# Design review: a minibinder against a DinB-like protein

The starting design is a helical minibinder of 73 residues, set against a DinB-like domain-containing protein from a Chloroflexota bacterium, or possibly one domain of it.

Target: MSVIEEINNQIKLGRSSFRETLENFDDAKWDSSSSSEEWSPKQIAEHTVDAERSFAIRIANAMSGSGPEKVELSLANSQDALEAFNLAVEACDKVIRYVEERDLHKTVDVPESSPLKTIKDNMERIASHSEEHANQIADTVSNS

Starting binder: MAKNFSKKILILIKGFEGDIELDEEDQRDAYELIADMNDEELKKLARKFGFSNDKYLDQFVEFLKEIAEEALQ

Modelled complex:
């Protein structure tokens, strides 16, 4: 399996993890956090959905193409978050389906402080980002 | 701890992910956040905000240290 095929597989797995977490979510806890130092599931989901478009925009610019537009998010419950996530994934997929192995080394336009310098770095982060925030939402419920 | 702690962490995460450019106030916030934390405390904080993959956990901790060093310059 090529590097690009493996990255795309990991993206699908991370996204599946996030969808599953939302599909099983008890909305009684949707906008609750255990302290002012923690995010609620709502805040985590809004961040995660927004990030799908951010990665797509960055990758599209590096591919000399057009990325999606940012959308303002106010996700009232887990089902709204699932719908918004699926739309963000569709927008991201319109960009990343054109990325080939030879494109992975291309630099993206990010601030100097960000370590996510290439298309490869950003695609790998799409996969981990969705999985990590799925775990974060699950941990918020388990630890409450 | 400041009233806007979770918002400050979100800004730093967005900087890490390349979504925003961090200004001098954000750099000072990073310095103040980590000044008294050891590596294990920093990792615990990062895990609390979603960094469960060790590669990105380590990268985020290193990012915070680098941003904090810029605040001292």
């Amino acid at each position: 399996m090529s590097v690009i095929e493996e990255i795309n597989n990991q993206i699908k797995l991370g996204r599946s993890s996030f969808r599953e977490t939302l599909e099983n979510f008890d909305d009684a806890k949707w906008d609750s956090s255990s302290s002012s130092e923690e995010w609620s599931p709502k805040q985590i989901a809004e961040h995660t959905v927004d990030a799908e478009r951010s990665f797509a925009i960055r990758i599209a610019n590096a591919m000399s193409g057009s990325g999606p537009e940012k959308v303002e998010l106010s996700l009232a419950n887990s089902q709204d978050a699932l719908e918004a996530f699926n739309l963000a994934v569709e927008a991201c997929d319109k960009v990343i389906r054109y990325v080939e192995e030879r494109d992975l080394h291309k630099t993206v336009d990010v601030p100097e402080s960000s370590p996510l310098k290439t298309i490869k770095d950003n695609m790998e982060r799409i996969a981990s980002h969705s999985e990590e925030h799925a775990n974060q939402i699950a941990d918020t419920v388990s630890n409450s | 701890m400041a009233k806007n702690f979770s918002k400050k962490i979100l800004i730093l995460i967005k900087g890490f992910e390349g979504d925003i450019e961090l200004d001098e106030e954000d750099q000072r916030d990073a310095y103040e956040l980590i000044a008294d934390m050891n590596d294990e405390e920093l990792k615990k904080l990062a895990r609390k905000f979603g960094f469960s993959n060790d590669k990105y956990l380590d990268q985020f901790v290193e990012f915070l240290k680098e941003i904090a060093e810029e605040a001292l310059q």

The binder's helix 1 runs from the target's E37–W39 loop to its S114–L116 loop, with binder E17 reaching target R58, R125 and H129. Binder K48 and F49, in helix 3, also meet the first loop, while S52, N53, K55 and Y56 lie along the target's E124–N135 helical face.

All structures, and all gains or losses in binding, come from computation rather than experiment. Each mutant is compared with its parent, the best design so far. Mutations are always in the binder.

## 1. F5I/F16Y

Predicted affinity is lower. In helix 1, F5 rests on target E37, which isoleucine only grazes, while Y16 keeps the phenylalanine's contacts with target S114 and P115. Binder S6 gains a backbone partner in target E37, but S6 and I13 lose target W39, and L10 loses target H47. Helix 1 may be seated less well, though neither mutation is isolated.

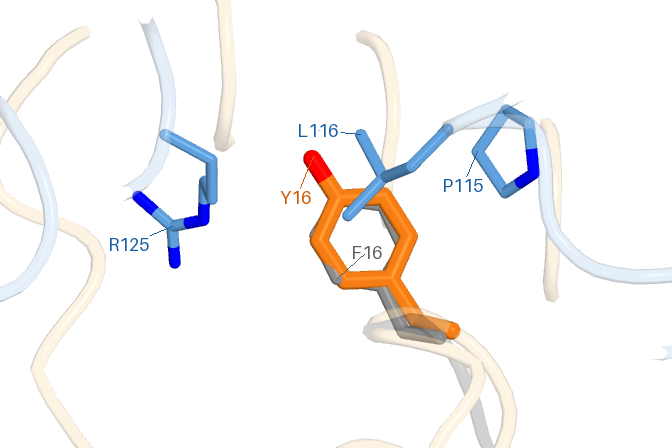
F16Y near target P115, L116 and R125, with the old side chain gray, the new one orange and target residues blue. These views use one predicted model apiece and draw its polar contacts as dashes; only those that persist from model to model count as bonds in the text.

## 2. I9M

This mutant has higher predicted affinity and becomes the parent. I9, in helix 1, has no lasting target contact, whereas methionine just reaches target W39. A longer, flexible side chain may suit the indole's edge, but so faint a contact is a thin explanation.

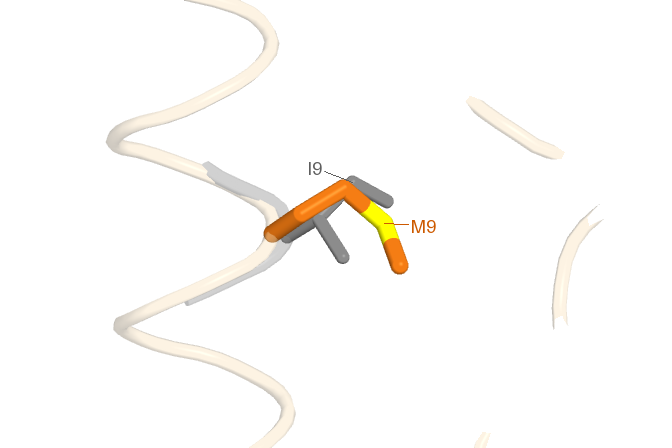
I9M, with no target residue near enough to draw.

## 3. E17D

Shortening this helix 1 acid lowers predicted affinity. Aspartate keeps the backbone hydrogen bond to target R58, the packing on L116 and the salt bridge with R125, but loses the hydrogen bond to H129. The same charge evidently does not guarantee the same fit.

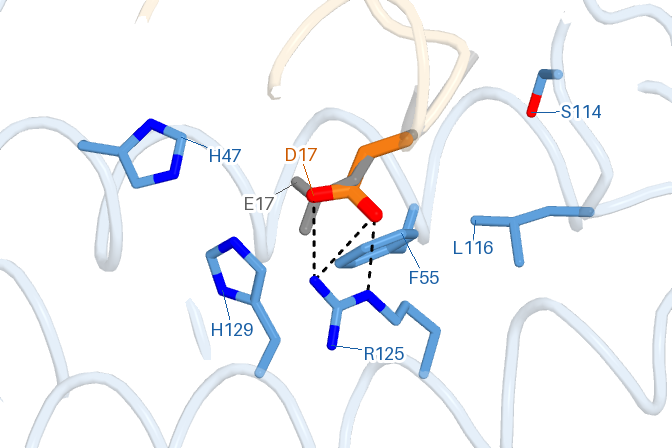
E17D among target H47, L116, R125 and H129.

## 4. L10M/F51W

Predicted affinity falls sharply. In the parent, L10 of helix 1 packs against target W39 and H47, and loop residue F51 brushes target R125 and E132. The mutant cannot be placed reliably, so its contacts are unknown. Losing leucine's shape or adding tryptophan's bulk could be responsible.

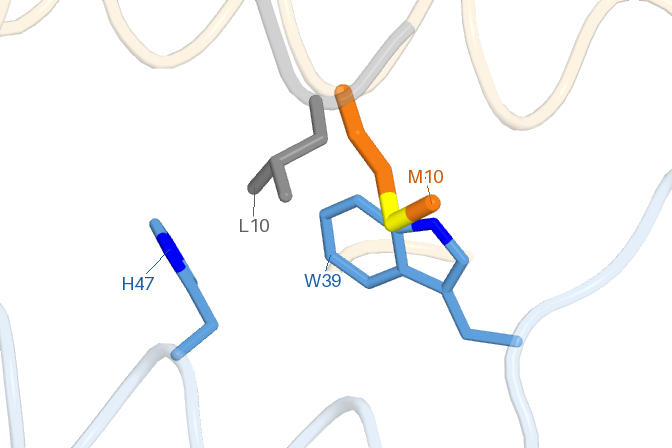
L10M overlaid on the parent's pose, beside target W39 and H47.

## 5. I13M/N53P

The pair gives much lower predicted affinity. In helix 1, position 13 trades packing on target W39 for a glancing contact with H133. Loop residue N53 loses its packing and backbone hydrogen bond with target E132, plausibly because proline has no amide hydrogen and restricts the backbone. Binder F5, S6 and L10 also shed contacts.

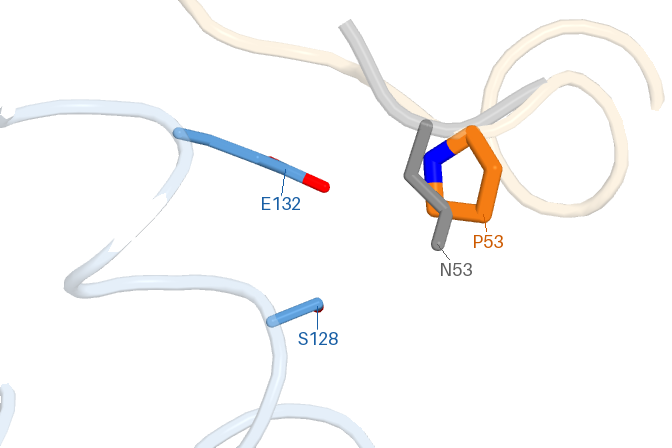
N53P beside target S128 and E132.

## 6. K14H/F63M

Predicted affinity is far lower, and no dependable pose emerges. In the parent, K14 of helix 1 lightly touches target D50, and F63 of helix 4 lies against target S113. The mutant gives up both a charge near an acid and an aromatic ring, and their effects cannot be separated.

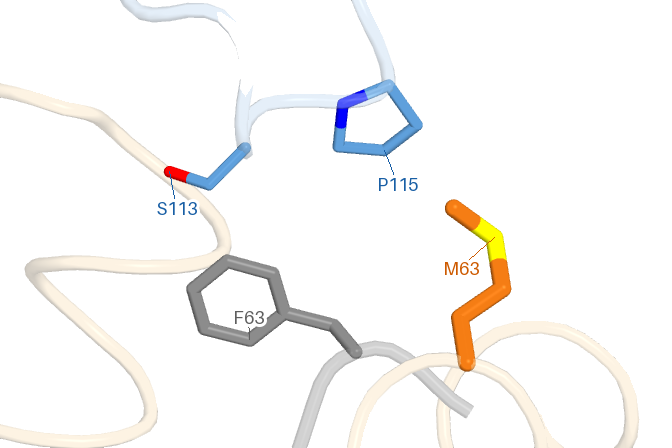
F63M overlaid on the parent's pose, near target S113 and P115.

## 7. N53K

Predicted affinity is essentially unchanged, and the parent stays. Lysine keeps this loop's contacts with target E132, adding packing on S128 and a salt bridge with E131. Binder K48 meanwhile loses a salt bridge with target E38, which may offset the gain.

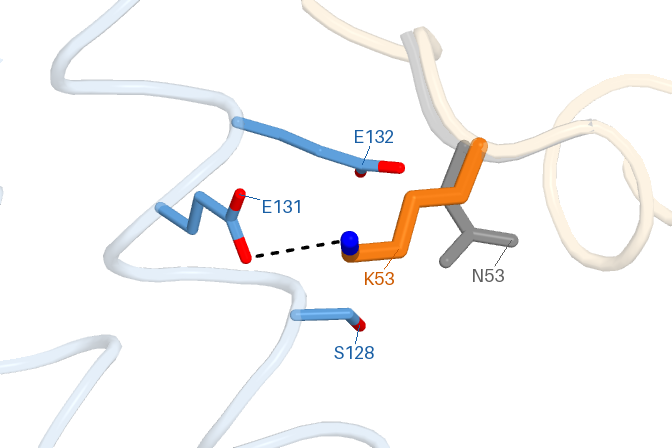
N53K with target S128, E131 and E132.

## 8. Y56S

This single mutation makes predicted affinity much lower. Y56, in helix 4, packs against target R125 and S128, while serine offers only a hydrogen bond to E132. A small polar group apparently cannot replace a broad ring covering the target helix.

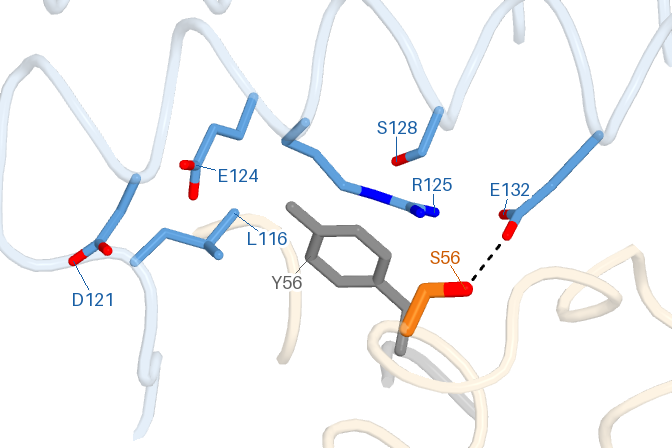
Y56S facing target R125, S128 and E132.

## 9. D19Q

Predicted affinity drops. D19, in the loop after helix 1, sits near the like-charged target D50 but hydrogen-bonds to S54 and forms a salt bridge with K70. Glutamine merely packs on S54. Those polar partners seem to be worth more than relief from the repulsion.

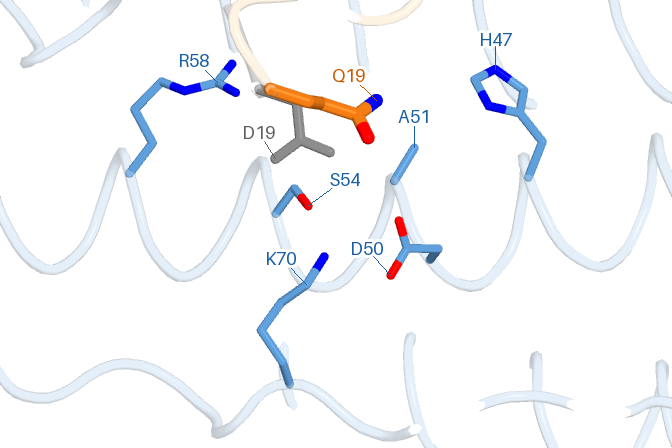
D19Q near target D50, S54 and K70.

## 10. F5M/S52V

The mutant comes out lower in predicted affinity. Methionine preserves helix 1's packing on target E37. Loop residue S52 only skims target E132 and N135 in this parent, while valine packs on E132 and bonds to it through the backbone. Binder N53 loses its own packing there, but the contacts do not clearly explain the decline.

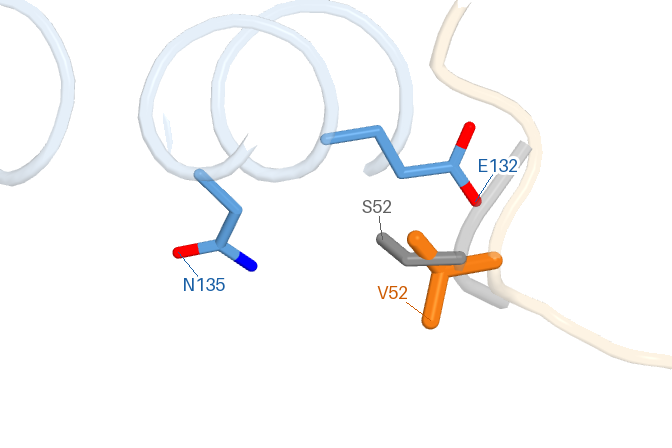
S52V beside target E132 and N135.

## 11. K14R/Y56T

A large fall in predicted affinity follows. Arginine loses helix 1's faint contact with target D50, and threonine in helix 4 scarcely reaches target R125 and S128. Binder F5, S6 and L10 lose contacts, and binder K55 approaches the like-charged target K120. The result echoes Y56S, although K14R may contribute.

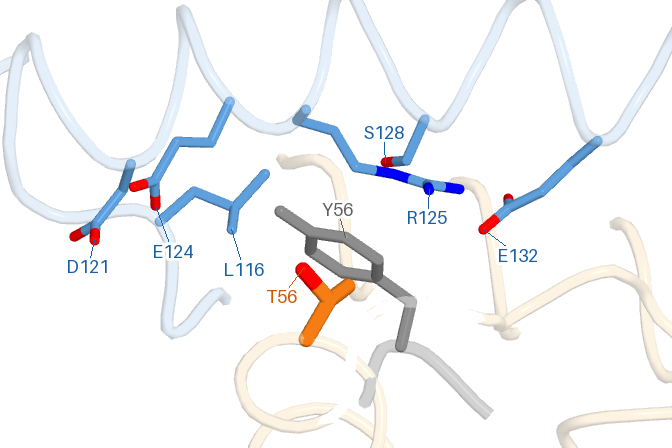
Y56T facing target E124, R125 and S128.

## 12. S6A/E17N

Predicted affinity holds about level, and the parent is retained. Both sites are in helix 1. Alanine loses the hydrogen bond to target S36 but keeps its backbone bond to W39. Asparagine keeps the bond to target R58, replaces the R125 salt bridge with a hydrogen bond, and loses L116 and H129. Since E17D does worse while losing less, contacts alone do not explain this tolerance.

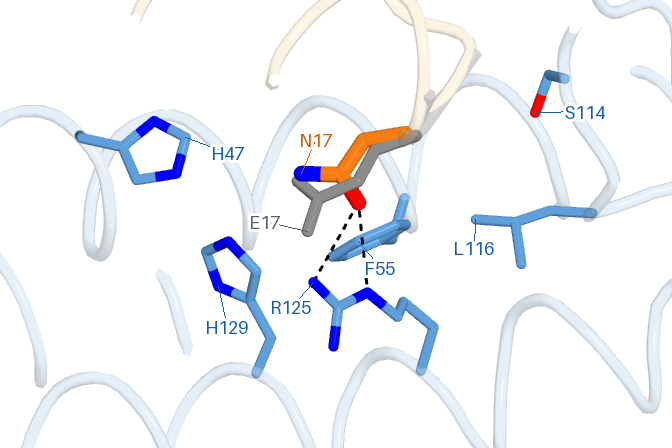
E17N among target L116, R125 and H129.

## 13. N4T/F16Y

Predicted affinity is higher, making this the new parent. Position 4, just before helix 1, has no stable target contact with either residue, and Y16 retains the contacts with target S114 and P115. Binder K14 gains a salt bridge with target D50, while N53 loses packing on E132. The benefit may be indirect and cannot be assigned to either mutation.

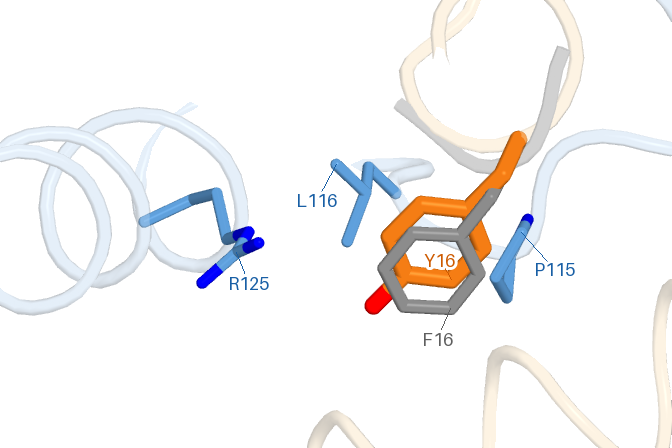
F16Y near target P115, L116 and R125.

## 14. E17D/I67Q

Here predicted affinity is much lower. D17 keeps target R58 and R125 but loses L116 and H129, while position 67, in helix 4, grazes target S113 as before. Despite some new contacts elsewhere, binder F5, S6 and L10 lose their hold on target E37, W39 and H47. This is consistent with the earlier cost of E17D.

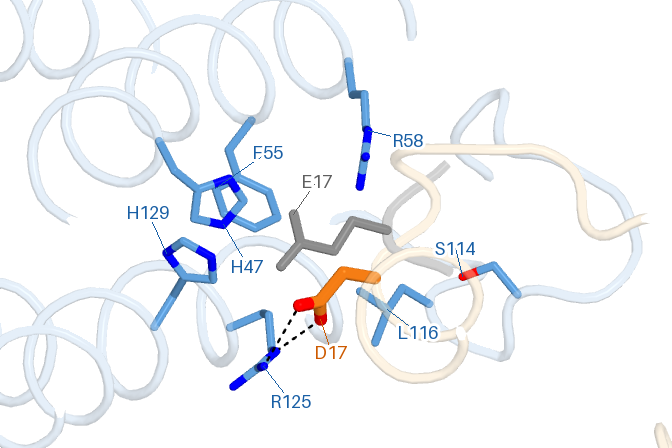
E17D among target R58, L116, R125 and H129.

## 15. F5V/I67Q

The pair raises predicted affinity and is carried forward. V5 still packs on target E37 and adds a backbone-to-backbone hydrogen bond with S36, while Q67 remains marginal at target S113. Binder T4 now packs on target S36, and S6 gains bonds to the S35 and S36 backbone, although K14 and D19 lose salt bridges. The smaller valine may let helix 1 settle closer to this loop, but it is not tested alone.

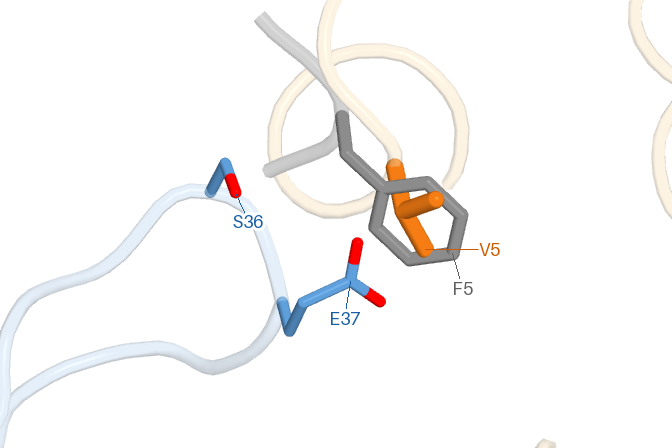
F5V beside target S36 and E37.

## 16. S6A/R28L

Predicted affinity is far lower. In this parent, S6 hydrogen-bonds to the target backbone from S35 to E38, and alanine keeps only its main-chain bonds to S36 and W39. Position 28, in helix 2, has no persistent target contact either way. Binder V5 also loses its bond to target S36, and E17 its salt bridge with R125.

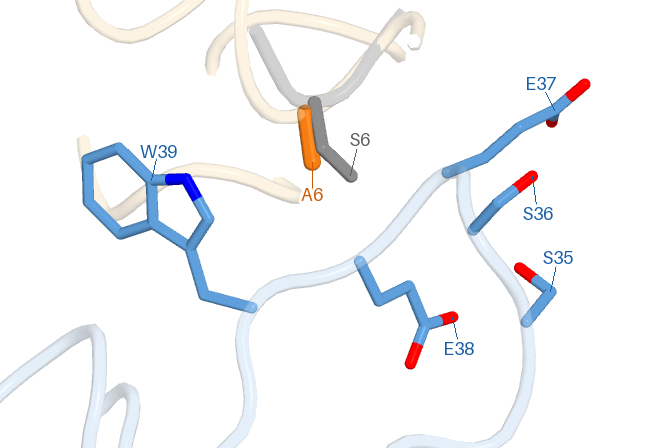
S6A against the target's S35–W39 loop.

## 17. S6A

Alone, S6A also gives much lower predicted affinity, so R28L is not needed for the loss. Alanine retains only the backbone bond to target W39, and V5 and E17 suffer the same losses as before. The serine hydroxyl seems to matter greatly once it engages the whole loop, which would explain why it is dispensable in mutant 12.

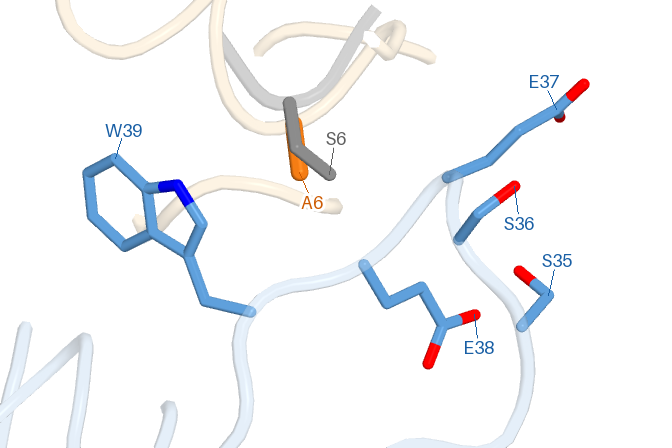
S6A with target S35, S36, E37, E38 and W39.

## 18. I13S/E17D

These helix 1 mutations lower predicted affinity. Serine abandons the packing on target W39, and aspartate keeps R58 and R125 but loses L116. Binder T4 shifts from target S36 to E37, and V5 loses both. Either shortened side chain could loosen the helix.

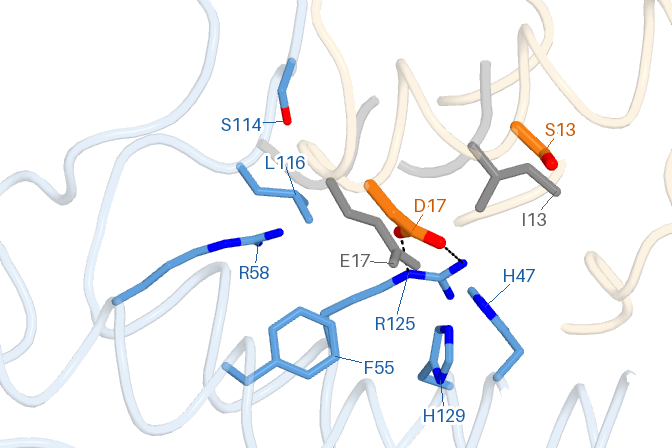
E17D and I13S, with target residues including H47, L116, R125 and H129.

## What the predictions favor

The best design is mutant 15, carrying N4T/F5V/I9M/F16Y/I67Q. Its predicted affinity is far higher than the starting design's, and its interface is modelled with confidence.

Final binder: MAKTVSKKMLILIKGYEGDIELDEEDQRDAYELIADMNDEELKKLARKFGFSNDKYLDQFVEFLKEQAEEALQ

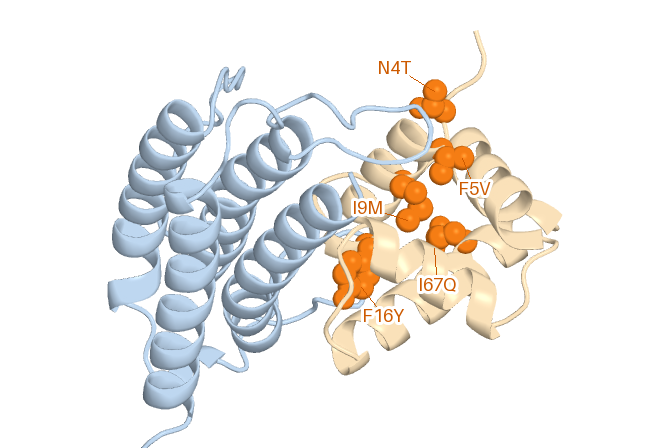
The final complex, with the target pale blue, the binder pale orange and side chains that differ from the start as orange spheres.

The predictions favor a binder that holds the target's S35–W39 loop closely, with serine at position 6 bonding to its backbone. Valine at 5 and methionine at 9 accompany this fit. L10 and I13 supply hydrophobic packing on target W39, though their replacements are tested only in pairs.

Elsewhere, the models prefer a large aromatic at 56 over target R125 and S128, aspartate at 19 near target S54, and glutamate over aspartate at 17. Position 16 keeps its contact with target P115 as phenylalanine or tyrosine, and 53 accepts lysine.

The clearest changes to avoid are shrinking Y56, neutralizing D19 with glutamine, E17D, and removing the S6 hydroxyl once it engages the loop. Proline at 53 and substitutions at L10, K14, F51 or F63 deserve caution, since they appear only in pairs with much lower predicted affinity.